Scientist: The target is glycine cleavage system H protein: MTKVEDYDMPEELYYHQEHMWAKVEGDKVKVGLSDFSQKLAGEISYIEMPEEGGQVNQDKVVGRYETGKWLGKIYAPVSGEVISINEDAEDDPTLINKDPYGEGWIFEMKMSDSAELANLMKGEKAVEWLKGEIAKHAKEKK

The starting nanobody, numbered sequentially along its chain, is: QVQLVESGGGLVQPGRSLRLSCAASGYTYRIRRMAWYRQAPGKQRELVASISKSGYAKYADSVKGRFTISRDNGKNTVYLQMNSLKPEDTAVYYCNVIFTDYWGQGTQVTVSS

Predicted starting complex, target first:
Amino acid sequence: MTKVEDYDMPEELYYHQEHMWAKVEGDKVKVGLSDFSQKLAGEISYIEMPEEGGQVNQDKVVGRYETGKWLGKIYAPVSGEVISINEDAEDDPTLINKDPYGEGWIFEMKMSDSAELANLMKGEKAVEWLKGEIAKHAKEKK
Amino acid sequence: QVQLVESGGGLVQPGRSLRLSCAASGYTYRIRRMAWYRQAPGKQRELVASISKSGYAKYADSVKGRFTISRDNGKNTVYLQMNSLKPEDTAVYYCNVIFTDYWGQGTQVTVSS
Repeated sequence: MTKVEDYDMPEELYYHQEHMWAKVEGDKVKVGLSDFSQKLAGEISYIEMPEEGGQVNQDKVVGRYETGKWLGKIYAPVSGEVISINEDAEDDPTLINKDPYGEGWIFEMKMSDSAELANLMKGEKAVEWLKGEIAKHAKEKK
Repeated sequence: QVQLVESGGGLVQPGRSLRLSCAASGYTYRIRRMAWYRQAPGKQRELVASISKSGYAKYADSVKGRFTISRDNGKNTVYLQMNSLKPEDTAVYYCNVIFTDYWGQGTQVTVSS
């Protein structure tokens, strides 16, 4: 598992600019929050997941989550149909904090346009992007 | 588009029990996690308990062990069983669908000698 500074960043995943990860297996995509995102957000109290069977579009907000003072957004990394949600994480969203790339997945979807993967980041490009995000966040913090 | 109606409040003595109900109507298809909040005079509204669609419950520390939240998805109704009531539980109790602005009008619970 690749680390970028203090954050885990698995090499096999695609990453969306709003810090969602996407695991692509054929035409199916499993989606969650990155380690960077969940560490910044803190302990998640409640989550609103997208509707099973619903249509989602790349870059659009499809859900929300709440921590102490933070109301976060869940974005669709690609367009398609939501085929399942992680009801265990809906029940106890701290699974997202504890295991963001495993049991903390949020939803699975069927991708309608695989060409949209070109708009996501992976490998060295994702690593360089995250380094920039970490630096940017450090400046915004103070 | 969703209407929530609370019932079951009243005046009771300390140590007694009440059961609140919250009936949802309208476009109930999207209802997932439901909650009970309460607001005492001069205080902020606070979360008391919540329950997921699958029945996973969470409780505020102040009510844990005394209150039980439950739901009947077939009736679109959420319940709050309140045992061992204390004067500190006196408040207006509100039903809410988490992550929405759907609220009931509230039901008064008063616990006093």

Colleague: Every structure and outcome here is a model's prediction, not a laboratory measurement.

Scientist: What happens when the binder's lysine 58 goes to proline and phenylalanine 99 to glycine?

Colleague: Predicted affinity decreases sharply, and the model cannot place the nanobody reliably. In the starting design, Lys58 in CDR2 hydrogen-bonds to the target's Ser45 backbone and rests against its Tyr46. Phe99 in CDR3 touches the target's Tyr46, Ile47, Glu48, Arg64, Tyr65, Glu66 and Leu71. Proline lacks lysine's reach and glycine has no side chain, so either could be responsible.

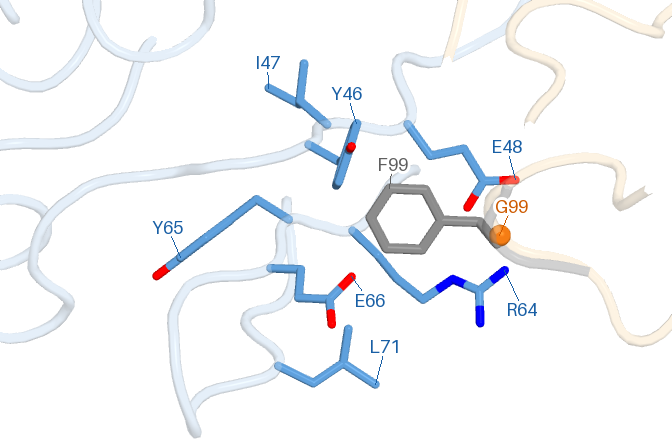
Phenylalanine 99 to glycine, overlaid on the earlier pose near target Tyr46, Arg64 and Leu71, with the old side chain gray, the new orange and the target blue. Here and below, any dashes link polar atoms that lie close in one sampled model; only those that persist from model to model count as bonds in the text.

Scientist: What about isoleucine 98 to valine with phenylalanine 99 to leucine?

Colleague: This mutant is far less likely to bind, by the model, and has no dependable pose. Both CDR3 residues originally lie against the target's Tyr46. The replacements are still hydrophobic but smaller, and may leave that surface poorly covered.

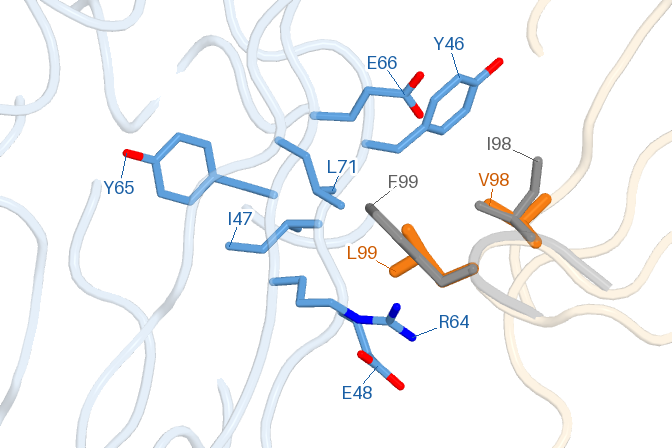
Isoleucine 98 to valine and phenylalanine 99 to leucine, overlaid on the earlier pose near target Tyr46 and Arg64.

Scientist: And tyrosine 29 to serine with threonine 100 to serine?

Colleague: Computed binding goes up, making this the current lead. Tyr29 in CDR1 only grazes the target's Glu51, and neither serine makes a lasting contact. The binder's Arg30 now meets Glu51, a good charge match. Removing the neighboring ring may give it room, though the two replacements cannot be separated.

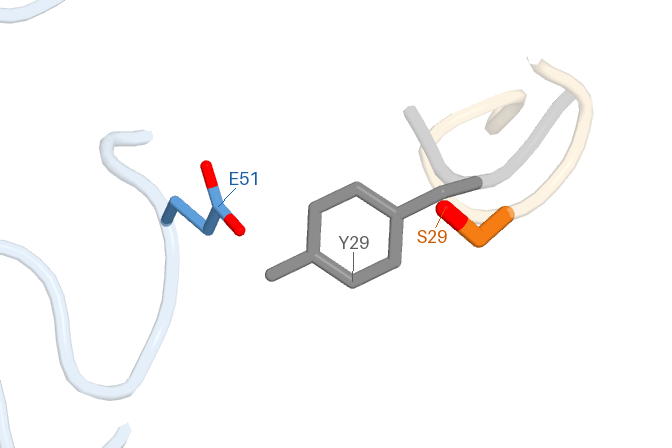
Tyrosine 29 to serine, near target Glu51.

Scientist: From that lead, what about serine 52 to lysine with isoleucine 98 to valine?

Colleague: The pair is predicted to weaken binding greatly, leaving the pose uncertain. Ser52 in CDR2 hydrogen-bonds to the target's Asp91 at close range. Lysine has a complementary charge but may be too long there, and Val98 could also contribute.

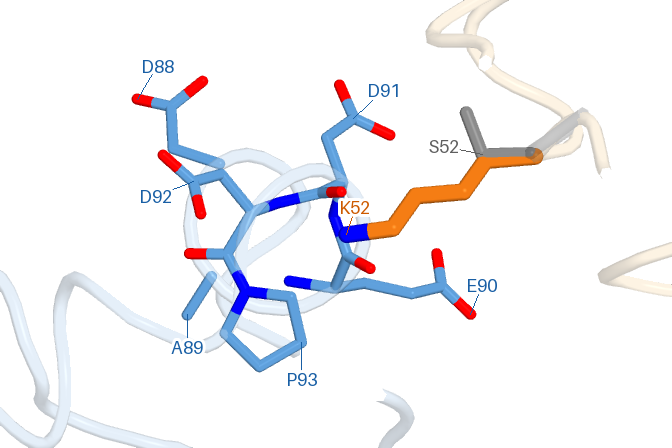
Serine 52 to lysine, overlaid on the earlier pose near target Glu90, Asp91 and Asp92.

Scientist: Suppose serine 52 goes to threonine and isoleucine 98 to arginine?

Colleague: Predicted affinity falls steeply, with no reliable placement. Threonine retains a hydroxyl for the target's Asp91, whereas arginine puts a charge where isoleucine lies against the target's Tyr46. That makes Arg98 the likelier cause.

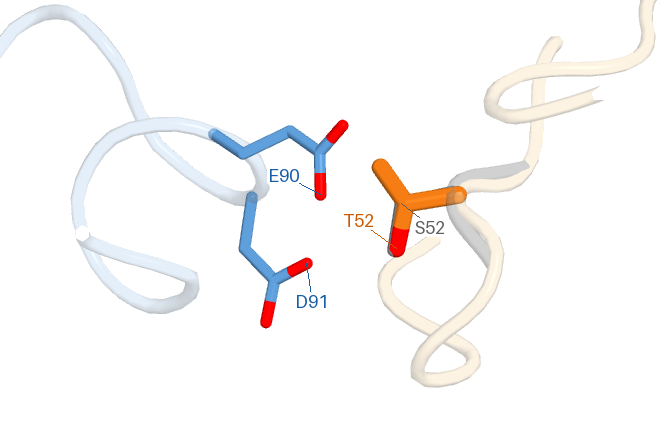
Serine 52 to threonine, overlaid on the earlier pose near target Glu90 and Asp91.

Scientist: How does isoleucine 98 to methionine do alone?

Colleague: It is predicted to strengthen binding and joins the current lead. Met98 still touches the target's Tyr46, and its flexible, unbranched chain may fit the ring better. The contacts don't explain the gain, though: the binder's Ser50 loses some contact with Tyr46, and Phe99 loses the target's Tyr65 and Glu66.

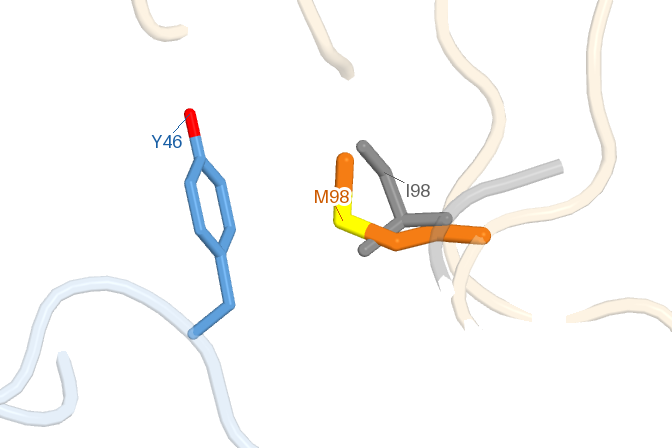
Isoleucine 98 to methionine, beside target Tyr46.

Scientist: And phenylalanine 99 to leucine by itself?

Colleague: Computed binding goes down dramatically, and no convincing pose emerges. In the lead, Phe99 touches the target's Tyr46, Ile47, Glu48 and Arg64, with a backbone hydrogen bond to Arg64. Leucine has the same backbone, so the broad, flat ring seems to be what matters.

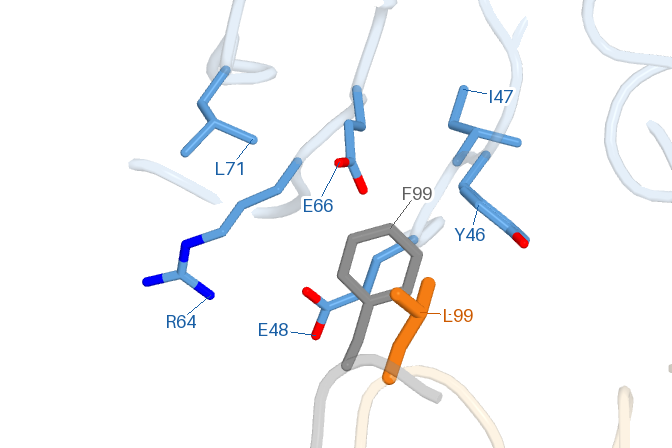
Phenylalanine 99 to leucine, among target Tyr46, Ile47, Glu48 and Arg64.

Scientist: What if serine 50 to glutamate accompanies phenylalanine 99 to leucine?

Colleague: By the model, binding is much less likely and the pose unresolved. Ser50 in CDR2 hydrogen-bonds to the target's Tyr46, and glutamate brings bulk and negative charge toward an acidic surface. Leu99 alone is enough for such a drop, however, so glutamate's effect is unclear.

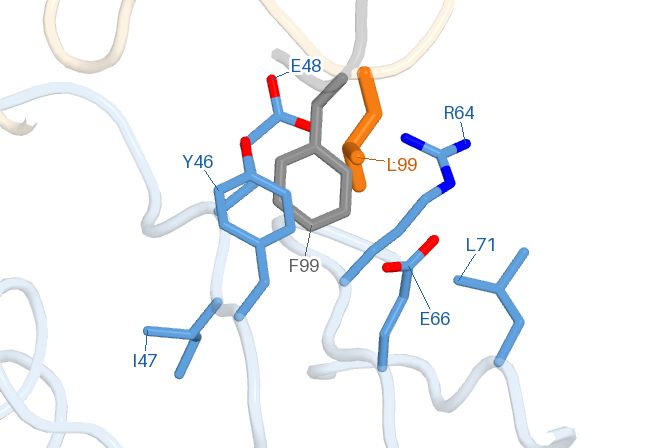
Phenylalanine 99 to leucine, near target Tyr46, Arg64 and Leu71.

Scientist: How about lysine 58 to valine with phenylalanine 99 to tryptophan?

Colleague: They are predicted to diminish binding severely, without a trustworthy pose. Valine cannot make lysine's hydrogen bond to the target's Ser45 backbone. Tryptophan is aromatic but may be too large for the space beside the target's Tyr46 and Arg64. Either could account for the loss.

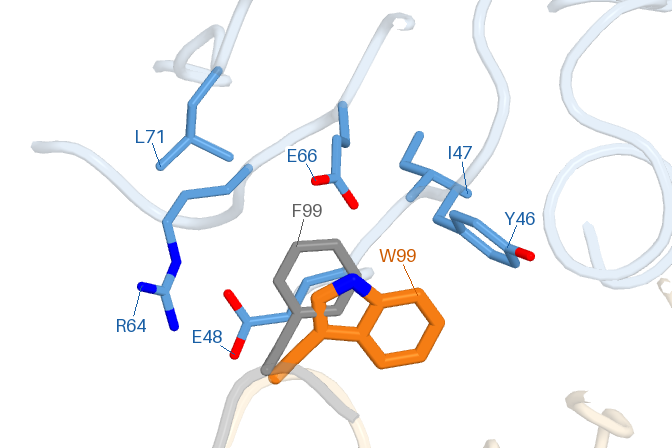
Phenylalanine 99 to tryptophan, overlaid on the earlier pose near target Tyr46, Glu48 and Arg64.

Scientist: What comes of arginine 33 to isoleucine with serine 52 to threonine?

Colleague: Predicted affinity increases, and both enter the current lead. Arg33 in CDR1 contacts the target's Tyr46 and hydrogen-bonds to its Asp91 backbone, while Ile33 merely brushes its Tyr46, Ile47 and Glu90. Thr52 keeps the hydrogen bond to Asp91. Elsewhere, the binder's Ser50 settles back against Tyr46, and its Tyr56 loses the target's Asp92. The fit around Tyr46 may be better, but neither replacement can take sole credit.

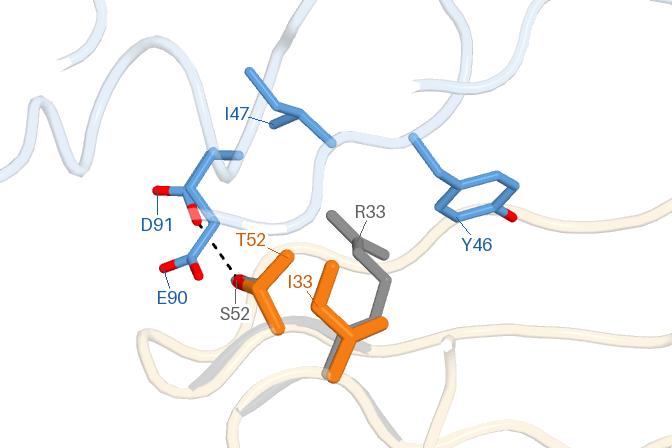
Arginine 33 to isoleucine and serine 52 to threonine, near target Tyr46, Ile47, Glu90 and Asp91.

Scientist: And arginine 30 to tyrosine with threonine 52 to glycine?

Colleague: Computed binding goes down. Tyr30 hydrogen-bonds to the target's Glu51, but Arg30's salt bridge is gone. Gly52 has no hydroxyl and hardly reaches the target's Asp91. The binder's Lys58 gains a hydrogen bond to the Asp91 backbone, apparently too little to compensate.

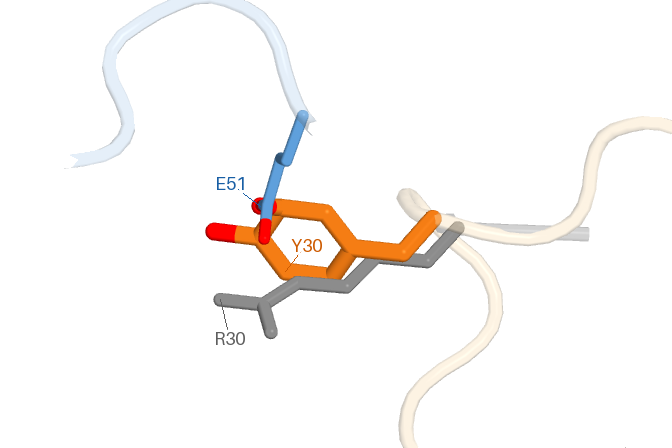
Arginine 30 to tyrosine, beside target Glu51.

Scientist: What about threonine 52 to valine with serine 54 to phenylalanine?

Colleague: This mutant is predicted to weaken binding drastically, and its placement is uncertain. In the lead, both CDR2 hydroxyls hydrogen-bond to the target's Asp91. Two nonpolar side chains would probably crowd that carboxylate while leaving it short of partners.

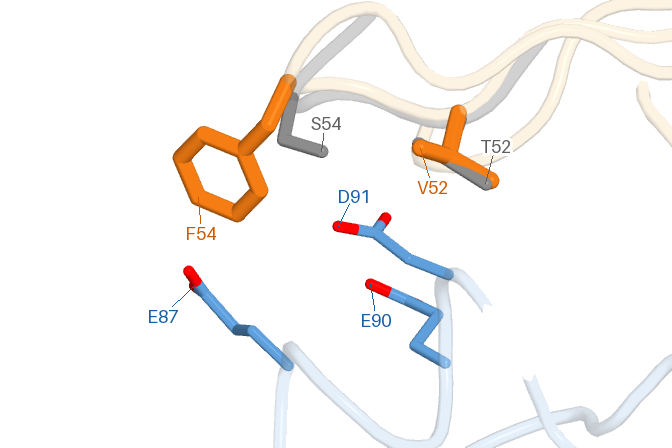
Threonine 52 to valine and serine 54 to phenylalanine, overlaid on the earlier pose near target Glu87, Glu90 and Asp91.

Scientist: How do arginine 32 to lysine and isoleucine 33 to valine fare?

Colleague: Predicted affinity decreases greatly, and the model finds no firm pose. Arg32 in CDR1 lies against the target's Ile85 and forms salt bridges with its Glu87 and Glu90. Lysine keeps the charge but may not span both carboxylates as arginine's forked tip does. Valine also trims Ile33's light contacts, so the cause is not isolated.

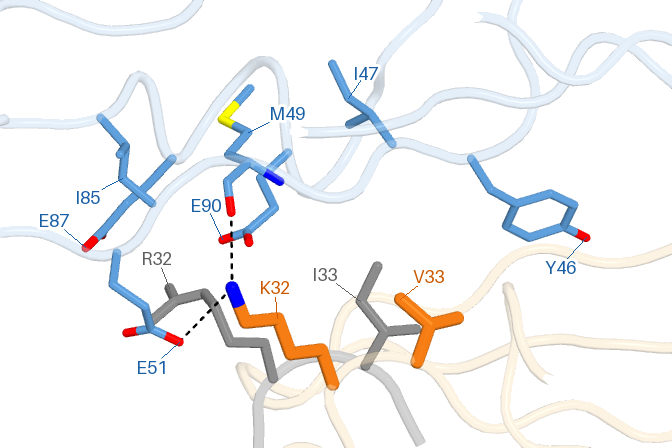
Arginine 32 to lysine and isoleucine 33 to valine, near target Tyr46, Ile85, Glu87 and Glu90.

Scientist: And tyrosine 56 to asparagine with phenylalanine 99 to leucine?

Colleague: Binding is far less likely, by the model, although a pose persists. Like Tyr56, Asn56 in CDR2 touches the target's Asp91, and it adds a hydrogen bond to that backbone. Leu99 keeps most of phenylalanine's neighbors and gains the target's Glu66, but loses Leu71 and the hydrogen bond to Arg64. The binder's Tyr27 and Ser29 now hydrogen-bond to the target's Glu51, while Arg30 loses its salt bridge. The new bonds seem unable to make up for those losses.

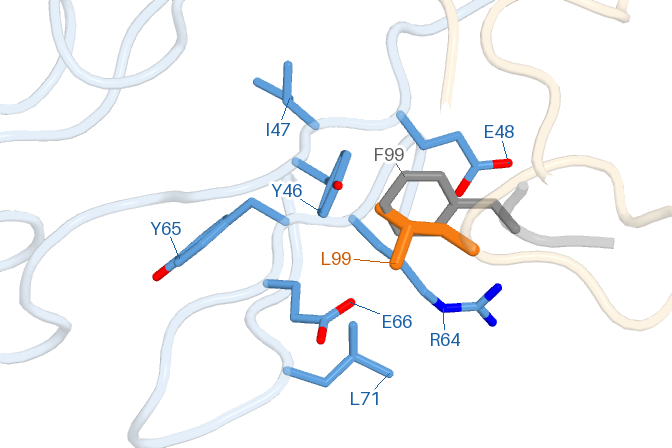
Phenylalanine 99 to leucine, near target Tyr46, Arg64, Glu66 and Leu71.

Scientist: What does tyrosine 56 to phenylalanine do?

Colleague: Computed binding is essentially unchanged, so the current lead keeps tyrosine. Either ring rests against the target's Asp91, suggesting that the hydroxyl contributes little.

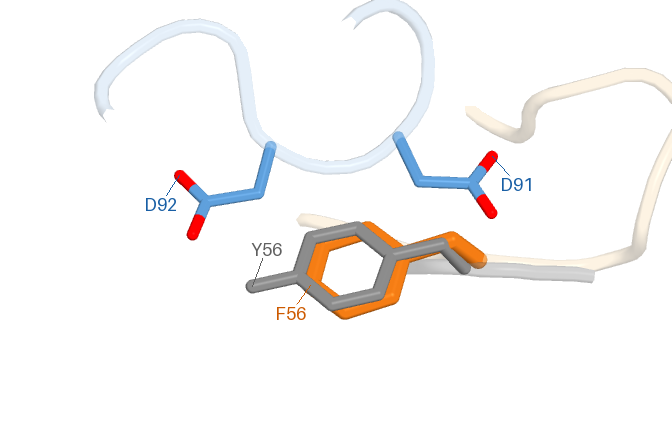
Tyrosine 56 to phenylalanine, near target Asp91 and Asp92.

Scientist: Which design comes out best overall?

Colleague: The one carrying Ser29, Ile33, Thr52, Met98 and Ser100. It is predicted to bind far more strongly than the start, with a confidently modelled interface. Its sequence is: QVQLVESGGGLVQPGRSLRLSCAASGYTSRIRIMAWYRQAPGKQRELVASITKSGYAKYADSVKGRFTISRDNGKNTVYLQMNSLKPEDTAVYYCNVMFSDYWGQGTQVTVSS

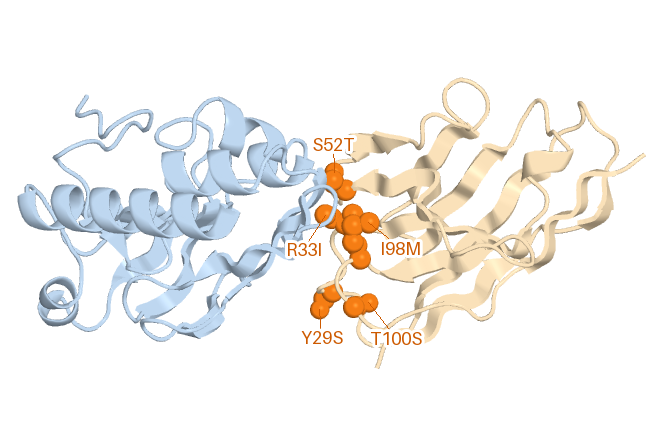
The final complex, with the target pale blue, the binder pale orange and side chains that differ from the start as orange spheres.

Scientist: So what does this target want from a binder?

Colleague: The predictions favor surrounding the target's Tyr46 with the binder's Leu47, Ser50, Lys58, Met98 and Phe99. The clearest single preferences are phenylalanine over leucine at 99, on the strands around Tyr46 and Arg64, and methionine over isoleucine at 98.

The target's acidic residues appear to want Arg30 for Glu51, Arg32 for Glu87 and Glu90, and small hydroxyl side chains at 52 and 54 for Asp91. Either tyrosine or phenylalanine serves at 56.

The predictions argue against shrinking Phe99. More tentatively, since these replacements come in pairs, they disfavor tryptophan at 99, valine or arginine at 98, removing the hydroxyls beside Asp91, and replacing Arg30, Arg32 or Lys58.